# Replacing residues in a nanobody against a lipocalin-like protein

Our target was a lipocalin-like domain-containing protein from Bacteroidota. Its site combined strands bearing aromatic and aliphatic side chains with loops rich in lysine and glutamate.

Target sequence: MNNKIRITIFVVVLFTFSVYNVNAQTVDKDDLIKKWYLDTYKIGVEKYPPSKKEKNDYILFKKDMTFISMSEGKKESGVWMLNTNGNYIMMTDDKREKVKAYIRTLTPEVLALCFDIKEIREVEICYKSNL

Starting nanobody sequence: EVQLVESGGGLVRAGGSLRLSCAASLRGGDLVNYIMGWFRQDPGKEREFVAAIFWRSSATSYPDSVKGRFTISKDNARNAVYLQMNNLKPEDTAVYYCAVKLRFHPFRREWDYWGQGTQVTVSS

Here is the predicted structure of the unmutated complex.
């Protein structure tokens, strides 16, 4: 009788630890500070490869709160800020244009962003880190 | 190389309808991921976004000023897009341009190819 009670409690404790680990998700600024290479576009459930011209495209978030965006050999730069309440990155380029980038996924290897820009709002832009 | 040819513009009374067409020569190029769209412009004013369609997914986008009145659609076989404009108002009077955007990169906001434009005039 005591062994069954101990086994039951132990199983419940293990189950709750597993649930906690699955649900522990936070956006950490330090996880963003790396070079993110363009990997995939996602529109709805469908995934699409980038064009050949976009092969070397990336976004680099730096510790000094600046960023570099590479598109087909052309660099743009600006400043970034993380808004943890709204789960987005506010990016301001050198032309003072502001863009919200909503974070859909952030892991050590994967960053998925949806930009609040009318023409591409439906696109989830997926990046990978190869560091 | 992309060539875009618009047609279907004209004079229409307020409350009327027009359908614009844009034929594109895109199949020989890099046609994996692109957006086709419509813009409009009065003389001396900036171009205004009107409608866009993502070629592969058929997802569409509109500003509030035309939502519910204008519909963009595509025809894969003809390599064409259409703009159905219903319940037209005098403020819809403009030159309408077809355009293609080949890149989704957020800091490459300019559209890559443009048509010559077609005039739409809405009289009261």
């Amino acid at each position: 009788m005591n062994n069954k009670i101990r086994i039951t409690i132990f199983v419940v404790v293990l189950f709750t630890f597993s649930v906690y680990n699955v649900n522990a998700q936070t956006v950490d600024k330090d996880d963003l500070i790396k070079k993110w290479y363009l990997d995939t576009y996602k529109i709805g459930v469908e995934k699409y490869p980038p064009s050949k011209k976009e092969k070397n495209d990336y976004i680099l978030f730096k510790k000094d709160m600046t960023f570099i965006s590479m598109s087909e050999g052309k660099k743009e730069s600006g400043v970034w800020m993380l808004n943890t309440n709204g789960n987005y990155i506010m990016m301001t380029d050198d032309k003072r244009e502001k863009v919200k980038a909503y974070i859909r996924t952030l892991t050590p290897e994967v960053l998925a962003l949806c930009f609040d820009i009318k023409e591409i709002r439906e696109v989830e832009i997926c990046y990978k880190s190869n560091l | 190389e992309v060539q875009l040819v618009e047609s279907g513009g004209g004079l229409v009374r307020a409350g009327g309808s027009l359908r614009l067409s844009c034929a594109a020569s895109l199949r020989g190029g890099d046609l994996v991921n692109y957006i086709m769209g419509w813009f409009r412009q009065d003389p001396g004013k900036e171009r205004e976004f009107v409608a866009a369609i993502f070629w592969r997914s058929s997802a569409t986008s509109y500003p509030d000023s035309v939502k519910g009145r204008f519909t963009i659609s595509k025809d894969n076989a003809r390599n064409a897009v259409y703009l159905q404009m219903n319940n037209l108002k005098p403020e819809d009077t403009a030159v309408y341009y077809c355009a293609v955007k080949l890149r989704f990169h957020p800091f490459r906001r300019e559209w890559d190819y443009w048509g010559q434009g077609t005039q739409v005039t809405v009289s009261s």

Every structure and binding effect described here was predicted by computation, not measured. Numbering runs sequentially along each chain rather than following an antibody scheme.

At the start, the binder's CDR3 loop made most of the contacts, reaching from target Y41 and V123 to E72 and E97. CDR2 lay against target I43 and Y48, and CDR1 hydrogen-bonded to the backbone of target P49. Each round began from the best design so far and was compared with it.

## Round 1: K101S and F104R

Together, K101S and F104R were predicted to make the nanobody bind far worse. In CDR3, K101 had grazed target I120, while F104 had rested on target Y41 and V123. The variant could not be placed reliably and was dropped. A charge on that nonpolar patch may have been costly, but neither replacement was tested alone.

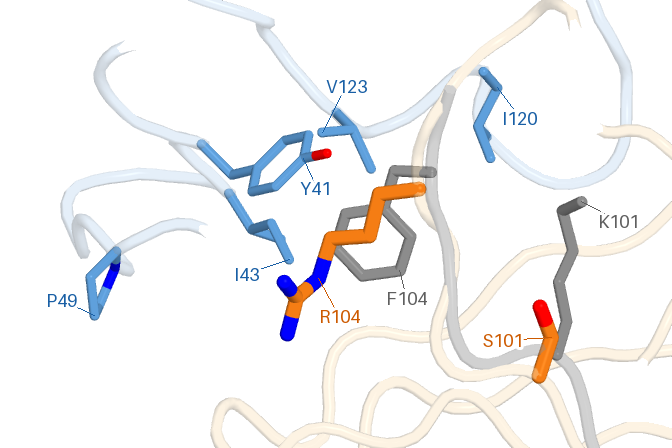
K101S and F104R near target Y41, I120 and V123, with old side chains gray, new ones orange and target residues blue. Dashes in these pictures mark polar contacts in a single prediction; the description keeps to bonds found in a majority of the models.

## Round 2: F107S

For F107S, the computed verdict was a roughly equivalent binder. This CDR3 ring had lain against target F67, E76, M91 and D93, whereas serine only brushed S69, S71 and E76. Binder H105 lost its hydrogen bond to target S69, but binder F104 and P106 picked up target I43 and I125 respectively, perhaps compensating. The starting design stayed.

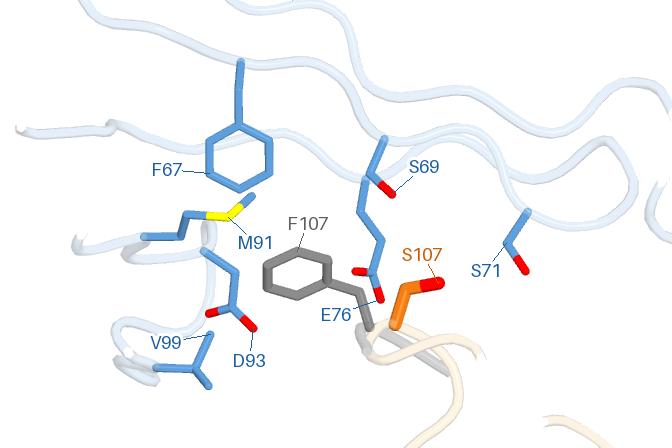
F107S among target F67, S69, E76, M91 and D93.

## Round 3: R109S

The predicted change in binding for R109S was a decrease. In CDR3, R109 had formed a salt bridge with target E97, and the short, neutral serine found no lasting contact. The charge pair probably mattered, and arginine stayed.

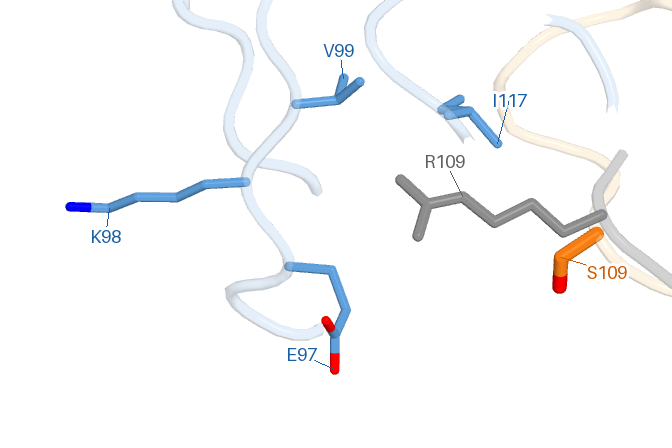
R109S beside target E97, K98 and V99.

## Round 4: R109N and W111R

R109N with W111R made modelled binding far worse. These CDR3 positions had supplied the salt bridge to target E97 and a broad ring against target E119. No dependable complex emerged, so the loss could not be divided between them. Neither was kept.

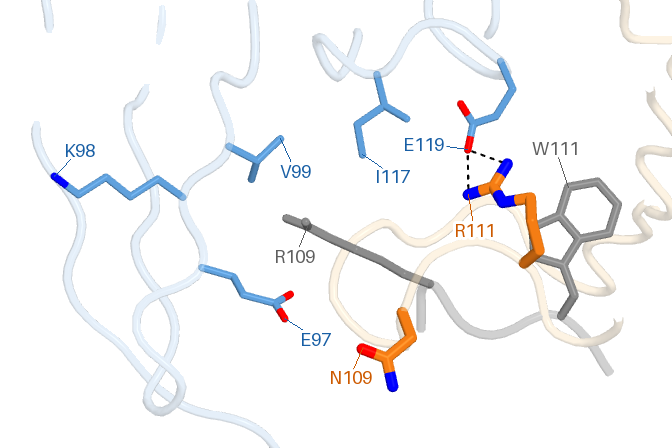
R109N and W111R near target E97, I117 and E119.

## Round 5: F104R and F107D

The computed verdict on F104R with F107D was a severely impaired binder. Two CDR3 rings, one on target Y41 and V123 and the other on target F67, E76 and M91, became charged side chains. Burying those charges, or bringing aspartate near E76, could have been unfavorable, though there was no trustworthy pose to inspect. The pair was discarded.

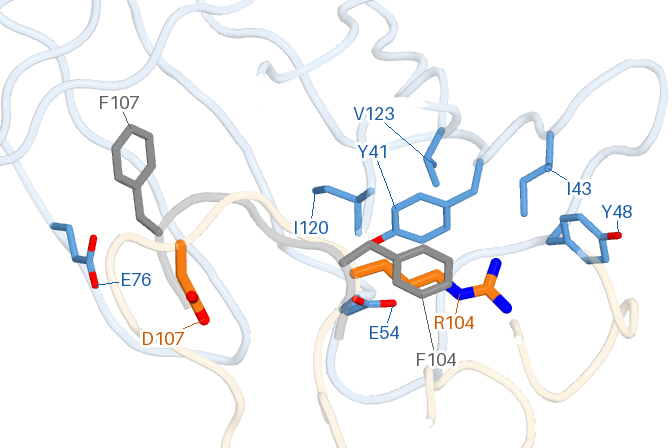
F104R and F107D with target Y41, E76 and V123.

## Round 6: S57V and R108Q

With S57V and R108Q, predicted binding decreased. Valine in CDR2 kept the contact with target I43 and added Y48. In CDR3, arginine had hydrogen-bonded to the side chain and backbone of target S71, which glutamine merely skimmed. That loss may have outweighed any relief from repulsion by target K74, but the two replacements were not separated. Both were left behind.

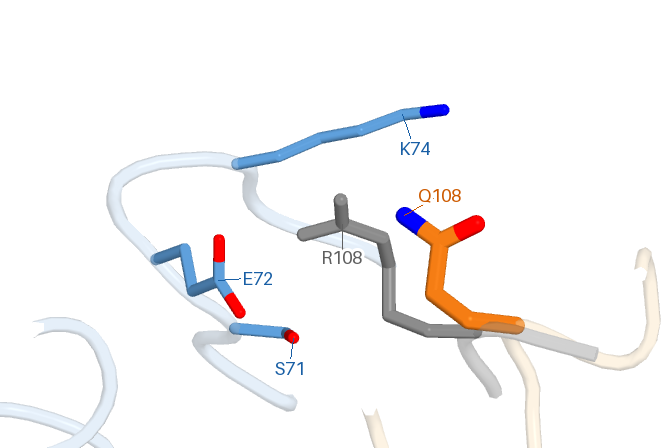
R108Q beside target S71, E72 and K74.

## Round 7: R56I

R56I was predicted to make the nanobody bind better. Both side chains at this CDR2 position leaned on target Y48, and isoleucine plausibly suited the ring by offering a compact, uncharged surface. Over in CDR1, binder D30 gained hydrogen bonds to target S51 and the backbone of K52, so some benefit may have been indirect. This became the best design so far.

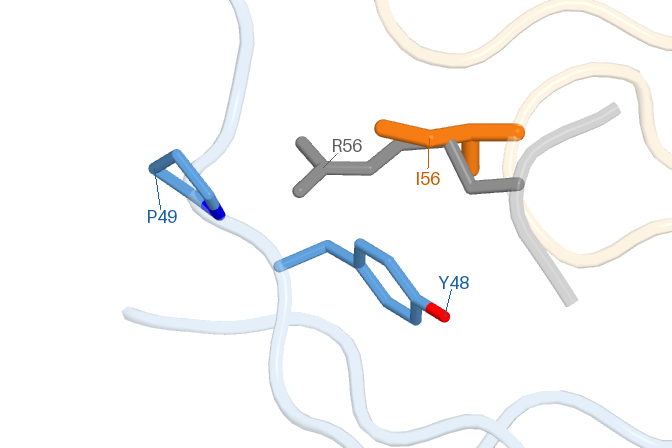
R56I next to target Y48 and P49.

## Round 8: P106I

For P106I, the modelled verdict was a greatly weakened binder. This CDR3 proline had sat against target F115, and with isoleucine no convincing arrangement was found. Since both are nonpolar, proline's compact shape or its restraint on the backbone was probably important. Proline remained.

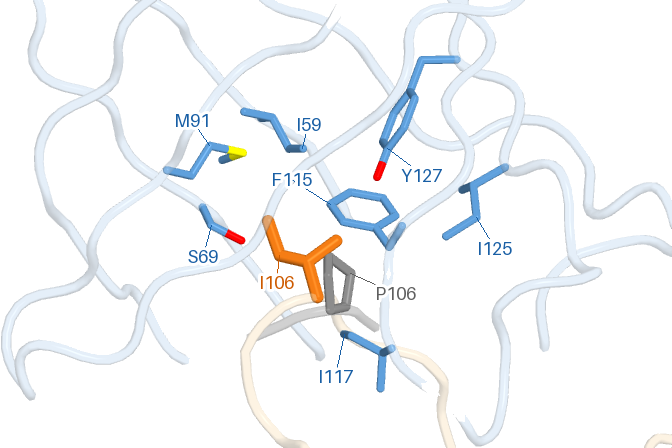
P106I among target M91, F115, I125 and Y127.

## Round 9: D30V and R103Y

The predicted change for D30V with R103Y was a large drop in binding. Binder D30 had hydrogen-bonded to target S51 and the backbone of K52 and K53, while R103 in CDR3 had paired with target E72. Both charges disappeared at once and the variant's position was uncertain, leaving the cause unresolved. It was set aside.

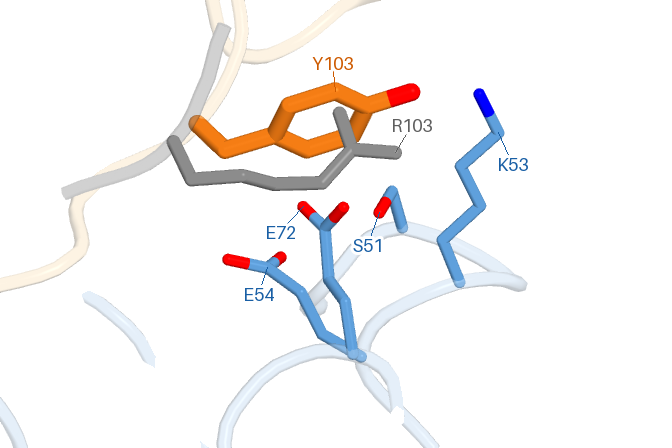
R103Y near target S51, K53, E54 and E72.

## Round 10: S57H

S57H made computed binding far worse. Serine in CDR2 had touched target I43 and Y48, but histidine kept only I43. Binder D30 also lost its hydrogen bonds to target S51 and K53, suggesting that the bulkier ring had shifted the nanobody. Histidine was not adopted.

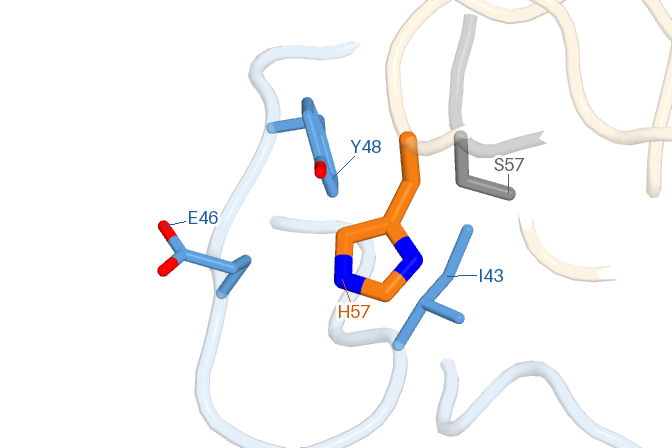
S57H with target I43, E46 and Y48.

## Round 11: R103K

The predicted verdict on R103K was an impaired binder. Arginine had lain against target E54 and formed a salt bridge with E72. Lysine touched E72 without that bridge, and binder D30 again lost hydrogen bonds. Positive charge alone was apparently insufficient without arginine's reach and broad tip, so R103 stayed.

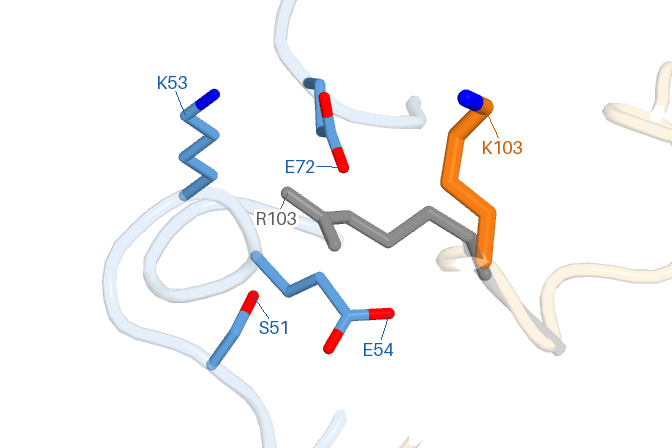
R103K near target E54 and E72.

## Round 12: D30E

For D30E, modelled binding went down. Glutamate preserved the charge in CDR1 but held none of aspartate's contacts with target S51, K52 and K53. One extra methylene probably spoiled the hydrogen-bond geometry. Aspartate was retained.

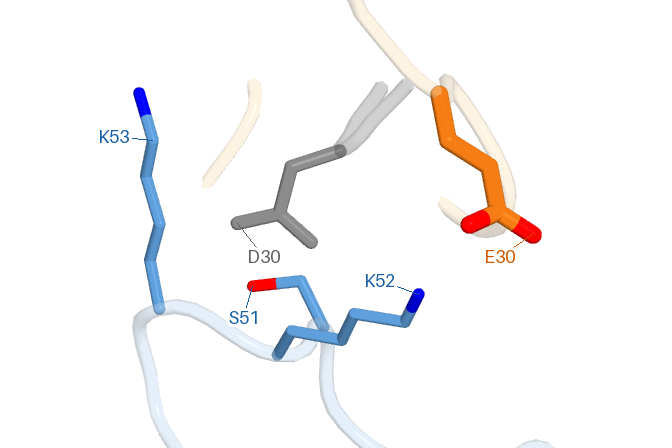
D30E beside target S51, K52 and K53.

## Round 13: D30K

D30K was predicted to make the nanobody bind worse. Lysine let go of the same target loop, and binder S57 came away from target I43 and Y48. Repulsion from the loop's lysines was possible, but glutamate had also lost the contacts, making side-chain length a likelier common cause. The replacement was dropped.

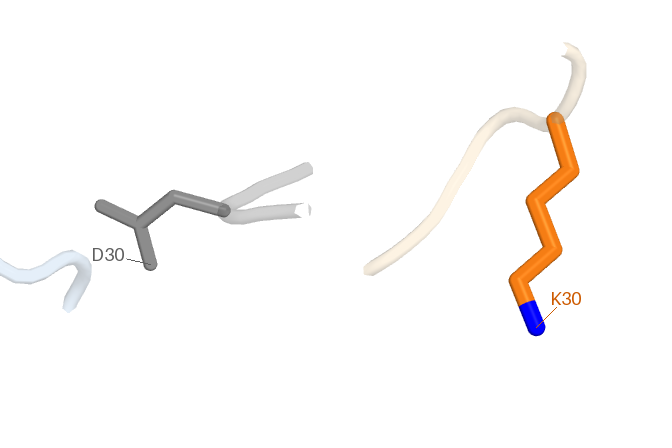
D30K with the old binder laid onto the new pose, and no target residue near enough to draw.

## Round 14: F104H

For F104H, the computed verdict was a much poorer binder. Phenylalanine in CDR3 had covered target Y41, I43, I120 and V123, while histidine kept Y41 and V123. Binder D30 lost hydrogen bonds too. A more polar ring may have suited this greasy patch badly, and it was not kept.

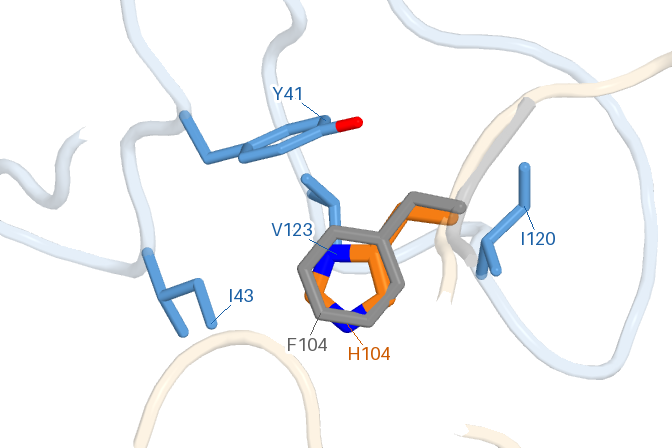
F104H among target Y41, I43, I120 and V123.

## Round 15: G29E

The predicted change in binding for G29E was an increase. Neither residue at this CDR1 position touched the target consistently, although binder V32 newly settled against target S51. Direct contacts did not explain the gain, which might have reflected an altered loop shape. G29E joined R56I in the best design so far.

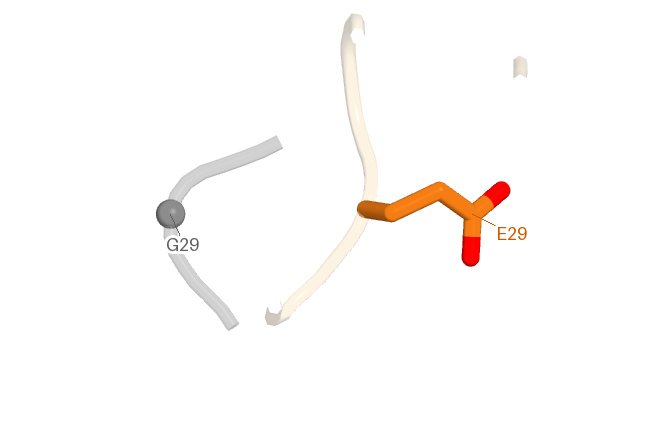
G29E with the old binder overlaid on the new pose, and no target residue within drawing distance.

## Round 16: S57A and F104L

Together, S57A and F104L were predicted to make the nanobody bind better. Alanine in CDR2 kept serine's contacts with target I43 and Y48. Leucine in CDR3 held target Y41 and V123 but gave up I43 and I120. Binder P106 gained target I125, while binder D30 lost its hydrogen bonds to the target backbone.

Leucine had the same partners that histidine had, which hinted that nonpolar character mattered more than coverage. Still, neither replacement could be credited alone. Both were carried forward.

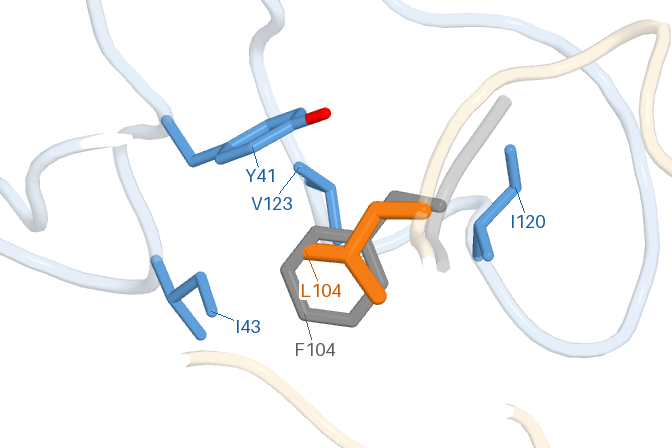
F104L among target Y41, I43, I120 and V123.

## The design with G29E, R56I, S57A and F104L

The best design overall carried these four replacements. It was predicted to bind far better than the starting nanobody, and its interface was modelled with confidence.

Final sequence: EVQLVESGGGLVRAGGSLRLSCAASLRGEDLVNYIMGWFRQDPGKEREFVAAIFWIASATSYPDSVKGRFTISKDNARNAVYLQMNNLKPEDTAVYYCAVKLRLHPFRREWDYWGQGTQVTVSS

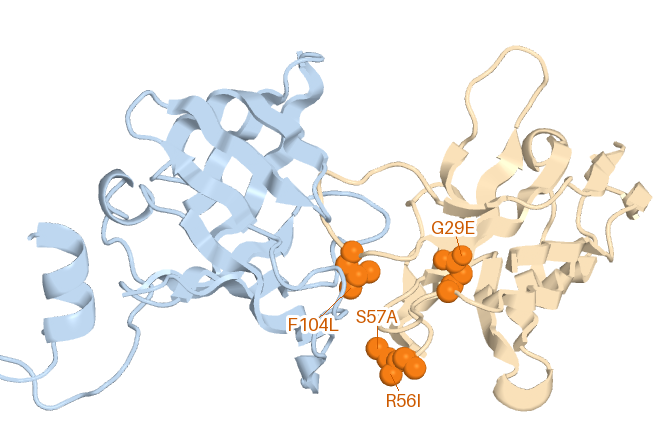
The whole final complex, with the target pale blue, the binder pale orange and the side chains changed by G29E, R56I, S57A and F104L as orange spheres.

So what did this target want? Against target Y41, I43, Y48 and V123, the predictions favored nonpolar binder side chains: isoleucine at 56, and a small alanine at 57 paired with leucine at 104. They also favored keeping binder P106 against target F115.

Around those contacts, they favored precisely sized polar partners: binder D30 for target S51, and binder R103 and R109 for target E72 and E97 respectively. Glutamate at binder position 29 helped without a steady contact. Binder R108 and W111 finished paired with target E72 and E119, but the case for keeping them rested on double replacements. Binder F107, despite its broad contact, tolerated serine.

The predictions argued against histidine at binder position 57, a polar side chain at 104, isoleucine at 106 and removing the charge at 109. Even D30E and R103K, which preserved charge, weakened predicted binding, so this site appeared to select for a side chain's shape as well as its charge.